The starting design is a 93-residue helical minibinder set against a MarR family winged helix-turn-helix transcriptional regulator from Actinacidiphila glaucinigra. All structures here, and all calls on whether binding rises, falls or holds, are computed rather than measured.

Target sequence: MTSDNTQTTAVLPLLEEDFGFAIGIVFRAYAKAVEAVVVDLPAGVRGYFILAAAVRREARSQRFLASRLGVDRTMMTYLLDDLEEAGLVERKPDPADRRSRQILSTPAGEKLYAALHAKVLEIDQQVISALPEESQAAFPEMVYAIARQVTVREAAAEQEAESAAKKKPTSAPRRRQPRPNV

Starting design: SSYFDPEAFFRYYYNILVNFLRPLRRELIRQGKSDRDIRRFDRAFREFQRRFRELIREVRRHAGSRDAMIFKRQFDEFYNMIVDLNRAIDAIL

The binder's third helix lies across a helical face of the target. Its F75, F78, Y79 and I82 gather around target F21, while its D76 and N80 engage target R28 and its K72 pairs with target E35. At one end of the interface, binder D67 and M69 meet target R46. At the other, the target's N-terminal loop runs past Y13, L17, F20 and L24 of the binder's first helix and N86 of its third.

The first candidate is L17Y+M69R. In this variant, the binder's predicted hold on the target is far weaker. Binder L17 normally rests against target V11 and L15, and binder M69 against target E35, V45 and R46, but the variant has no reliable placement. Tyrosine may crowd the loop, or arginine may be repelled by target R46; the pair cannot tell us which. The starting sequence remains the working design.

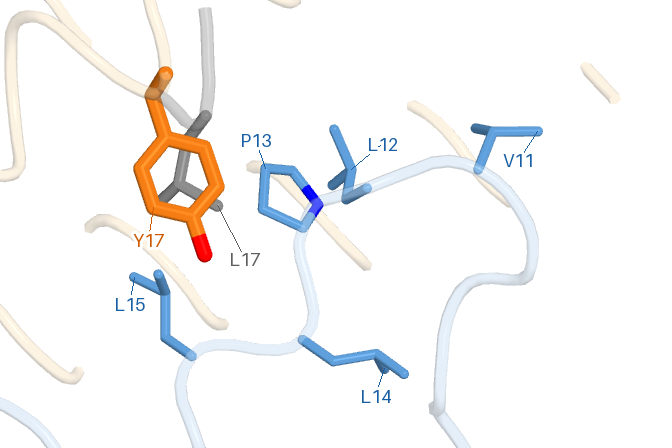
L17Y is shown with the old side chain in gray, the new one in orange and target residues V11 through L15 in blue. These views use one predicted model apiece and draw its polar contacts as dashes; a bond that most other predictions lack is treated as absent in the text.

With R53D+A68I applied, predicted binding is greatly reduced. Binder position 53, on the second helix, makes no lasting target contact with either side chain. Binder A68 only grazes target F27 and L69, whereas isoleucine presses on F27. The binder shifts, gaining contacts with target G20 and G24 but separating its F75 from target F21. The added bulk may lever it out of place, though the charge reversal could also unsettle its fold. Neither mutation is kept.

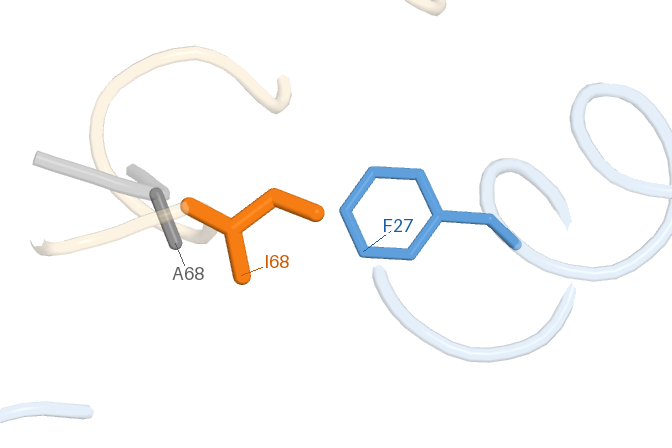
A68I is shown beside target F27.

For F78Y+N86W, we'd expect binding to be far weaker than the working design's. Binder F78 touches target F21, and binder N86 hydrogen-bonds to the backbone of target V11. One mutation brings a hydroxyl to a hydrophobic contact, and the other replaces a small amide with a bulky ring. Either could be costly, but the model gives no trustworthy arrangement to inspect, and both are dropped.

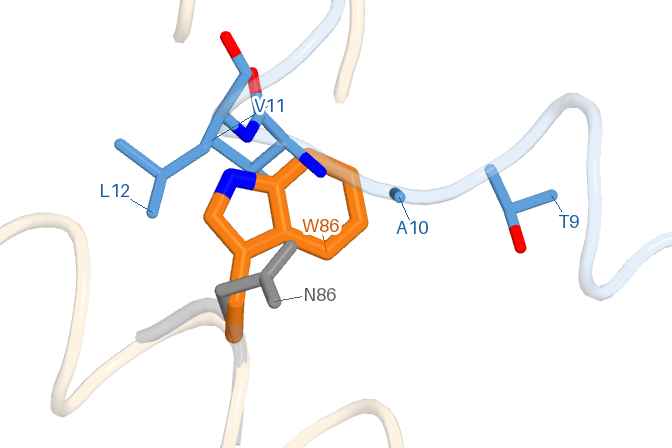
N86W is overlaid on the earlier design's pose, beside target T9, A10, V11 and L12.

With L17M, the modelled binder appears to bind about as tightly as before. Where leucine meets target V11 and L15, methionine meets L12 and P13, and the pose adjusts so that binder I16 and F20 also reach target P13. Contacts from binder F20 to target L14 and from binder L93 to target T9 disappear. This looks like an even exchange along an adaptable loop, and leucine stays.

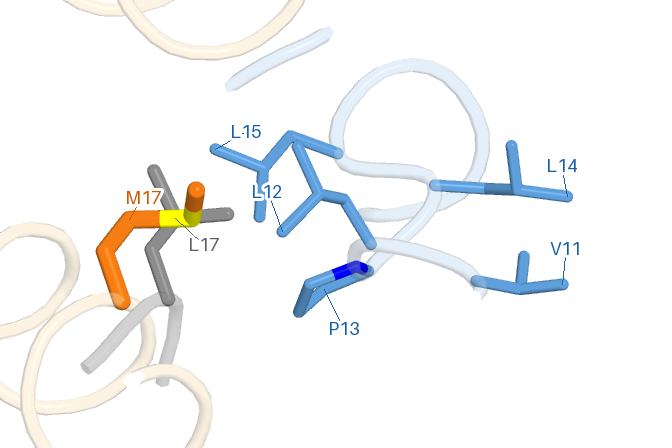
L17M is shown against target residues V11 through L15.

The predicted effect of K72Y+D76W, relative to the working design, is to reduce binding. The tyrosine lies along target F27, R28, A31 and K32 and replaces lysine's salt bridge to E35 with a hydrogen bond. The tryptophan leans on target K32, giving up aspartate's salt bridge to R28. Binder R73 picks up target E35, but the new interactions apparently do not cover the losses. This candidate alone cannot divide the blame, and it is set aside.

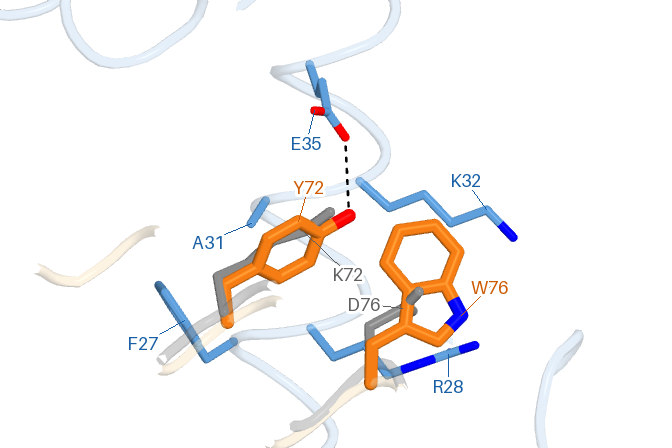
K72Y+D76W is shown with target F27, R28, A31, K32 and E35.

In the N86L variant, the computed hold on the target is much weaker. Leucine is close to asparagine in size but cannot make its hydrogen bond to the backbone of target V11, and no dependable pose emerges. The likely lesson is that this spot beside the target's loop needs a polar side chain, which would also fit the tryptophan result. Asparagine is retained.

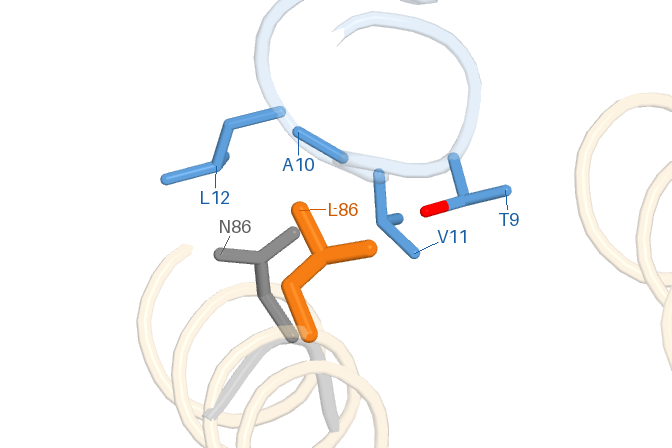
N86L is overlaid on the earlier design's pose, near target residues T9 through L12.

With Y13E applied, binding is predicted to fall sharply. Binder Y13 does two jobs, fitting against target L15, D18 and F21 while hydrogen-bonding to D18 and the backbone of F21. Glutamate removes the ring and would put a negative charge near target D18. Those changes plausibly explain why the variant finds no convincing position, and the working design keeps its tyrosine.

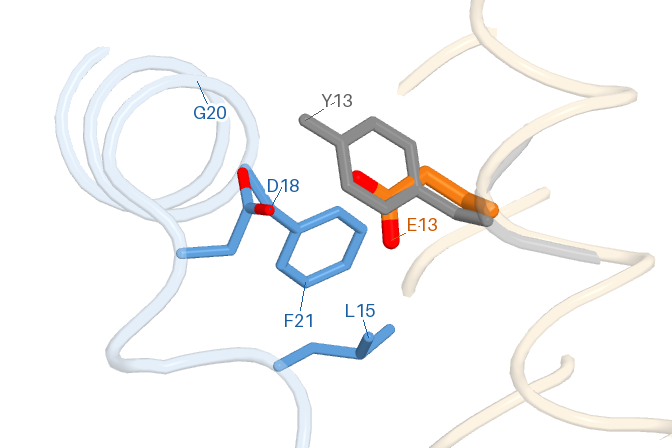
Y13E is overlaid on the earlier design's pose, with target L15, D18, G20 and F21.

For K72V+N86R, we'd expect binding on par with the working design's. Valine keeps contact with target F27 and A31 but loses the salt bridge to E35. Arginine lies against target L12 and forms a new salt bridge to E16, and the pose shifts. Gains and losses may cancel, and binder position 86 seems able to take another polar residue, at least in this pairing. The working design is unchanged.

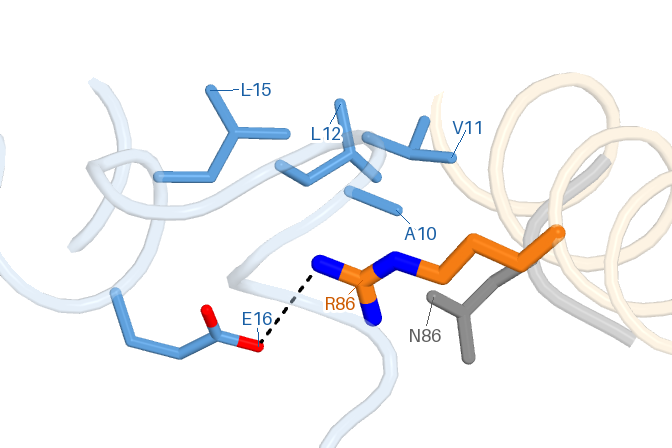
N86R is shown among target A10, V11, L12, L15 and E16.

With L24I, the binder appears in the prediction to bind about as tightly. The side chain's contact moves from target T9 to T8, and elsewhere binder Y79 loses touch with target F21. A swap between similar hydrophobic residues at the edge of the interface seems to matter little, and it is not adopted.

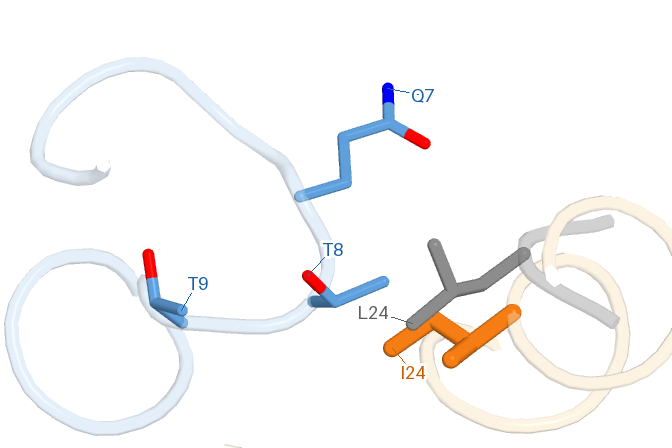
L24I is shown next to target Q7, T8 and T9.

What F75L+L93K does to predicted binding is reduce it. Binder F75 sits over target G24, whose lack of a side chain leaves room for a ring among F21, I25 and R28. Leucine leaves that seat for target F27, and binder F78 also comes off target F21. At the binder's tip, lysine trades leucine's contact with target T9 for a glancing one with A10. The lost aromatic packing is the more obvious suspect, but it is not isolated here, and both mutations are discarded.

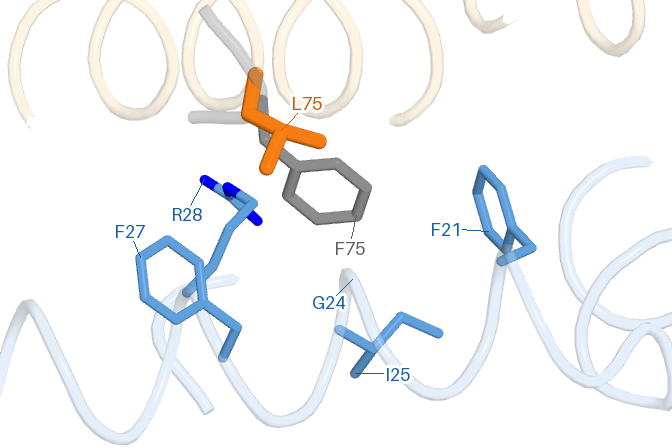
F75L is shown with target F21, G24, I25, F27 and R28.

In the A8R+D90N variant, the binder's predicted hold is stronger. The contacts do not really explain this: binder position 8 has no persistent partner before or after, and N90 merely brushes target T8, T9 and A10. Both mutations make the binder more positive, so a longer-range electrostatic effect is possible. They are carried forward together as the new working design.

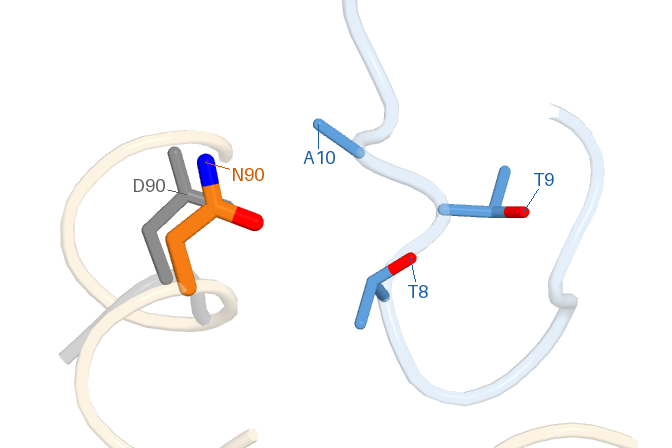
D90N is shown beside target T8, T9 and A10.

With Q31L+D67Q applied to that design, expected binding is greatly reduced. Binder D67 forms a salt bridge with target R46, which neutral glutamine cannot reproduce. Binder Q31 has no regular target contact, so any effect of leucine there may be indirect. The variant cannot be placed with any certainty, and neither mutation is kept.

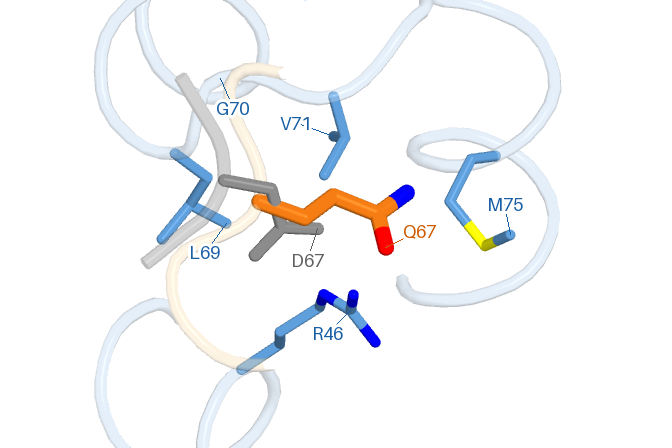
D67Q is overlaid on the earlier design's pose, near target R46, L69, G70 and V71.

For K72Y alone, we'd expect binding to be stronger than the working design's. Lysine in this background already touches target F27, A31 and K32. Tyrosine keeps those contacts, adds R28 and hydrogen-bonds to E35, while binder R73 takes over the salt bridge to that glutamate. The ring probably covers the helix better, enough to outweigh losses at the target's loop, including a hydrogen bond that binder N86 had been making to the backbone of target L12. This points to D76W as the liability in the earlier pair, although the backgrounds differ. K72Y joins the working design.

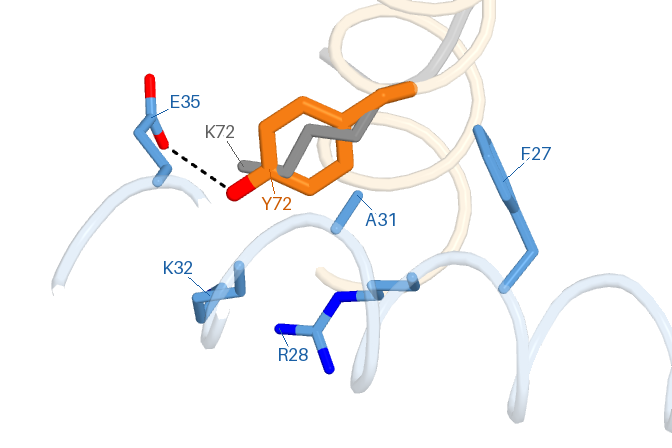
K72Y is shown against target F27, R28, A31, K32 and E35.

With D67Q alone, the modelled binder appears to bind less tightly. Glutamine still touches target V71, but the salt bridge to target R46 becomes a hydrogen bond. Binder M69 also leaves that arginine, and binder D76 loses a salt bridge to target K32. The negative charge itself therefore seems useful, and aspartate stays. The steeper drop with Q31L+D67Q could reflect either the leucine or the absence of binder Y72.

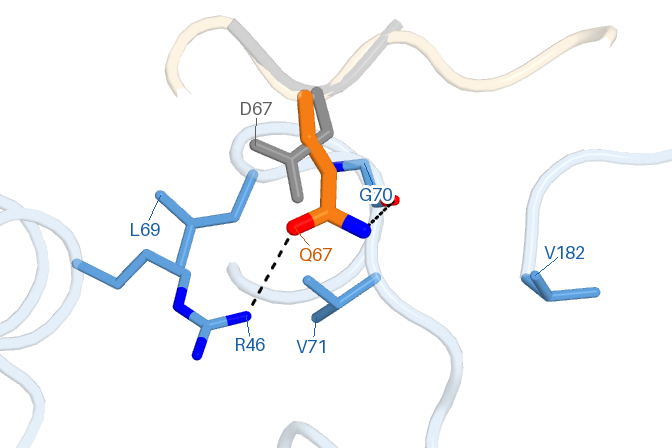
D67Q is shown with target R46, L69, G70 and V71.

What F20Y+R73Y does to computed binding is essentially nothing. Binder Y20 preserves phenylalanine's contacts with target V11, L12 and P13 and adds a hydrogen bond to the V11 backbone. Binder Y73 rests on target E35 and hydrogen-bonds to it in place of the salt bridge. The two may offset each other or may each be neutral, and neither is taken up.

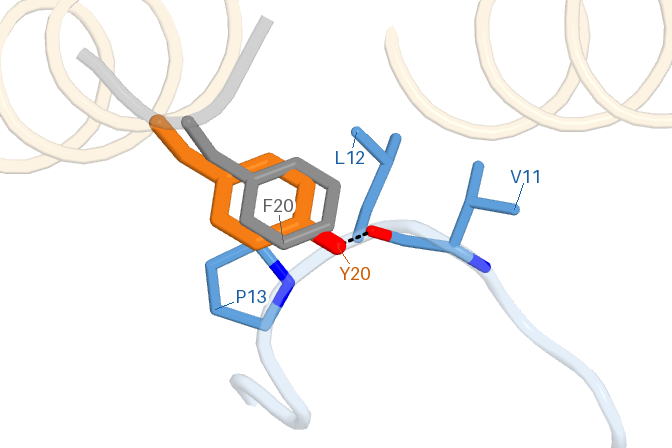
F20Y is shown beside target V11, L12 and P13.

In the N80Q+L85F variant, the predicted hold on the target is about the same. Glutamine gives up asparagine's hydrogen bond to target R28, while phenylalanine reaches target L12 from a position that had no stable contact. Binder F48 and N86 also gain interactions with target L12. Around target F21, binder F9 arrives as Y79 and I82 withdraw. The contacts seem redistributed with no net benefit, so the working design stands.

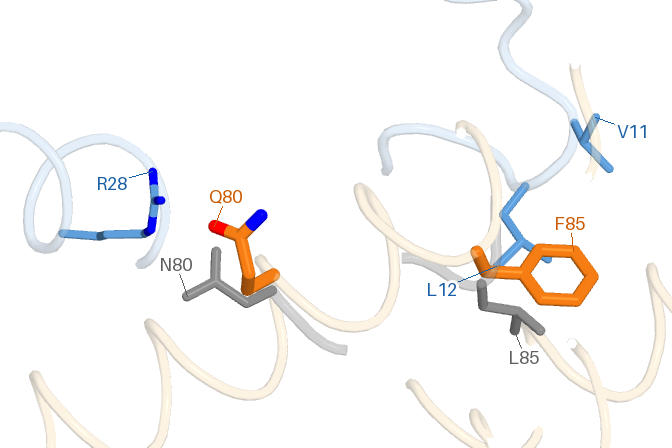
N80Q+L85F is shown with target V11, L12 and R28.

The best design overall is A8R+K72Y+D90N, which has a confidently modelled interface and is predicted to bind far better than the start.

Final design: SSYFDPERFFRYYYNILVNFLRPLRRELIRQGKSDRDIRRFDRAFREFQRRFRELIREVRRHAGSRDAMIFYRQFDEFYNMIVDLNRAINAIL

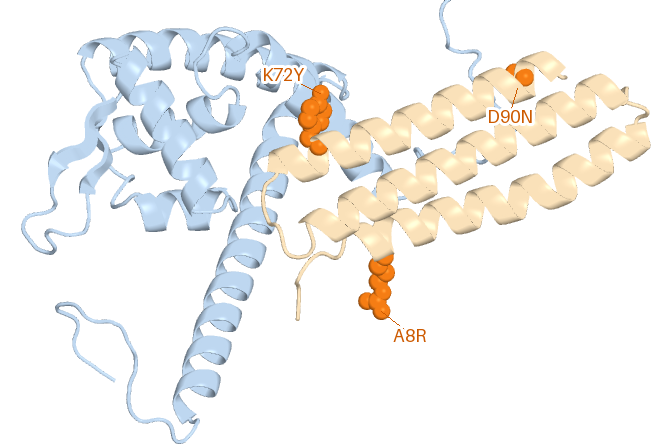
The whole final complex is shown with the target in pale blue, the binder in pale orange and the side chains changed by A8R+K72Y+D90N as orange spheres.

The predictions favor a binder that lays aromatic rings along the target's helical face. Binder Y13 combines packing with hydrogen bonds at target D18 and F21, and binder F75 sits over target G24, supported by its neighbours F78, Y79 and I82. Tyrosine at binder position 72 covers the target from F27 to E35 and is the only gain traced to a single mutation. Around these rings the predictions favor complementary charges, most clearly binder D67 facing target R46, and probably binder D76 facing target R28 and K32.

Along the target's N-terminal loop, conservative changes at binder positions 17, 20 and 24 appear tolerated, while position 86 does best with a polar side chain. Binder R8 and N90 are favored as a pair, for unclear reasons. The clearest things to avoid are glutamate at binder position 13, a hydrophobic residue at 86 and loss of the charge at 67. Shrinking binder F75, enlarging A68 and replacing D76 with tryptophan also look unfavorable, though that evidence comes only from paired mutations.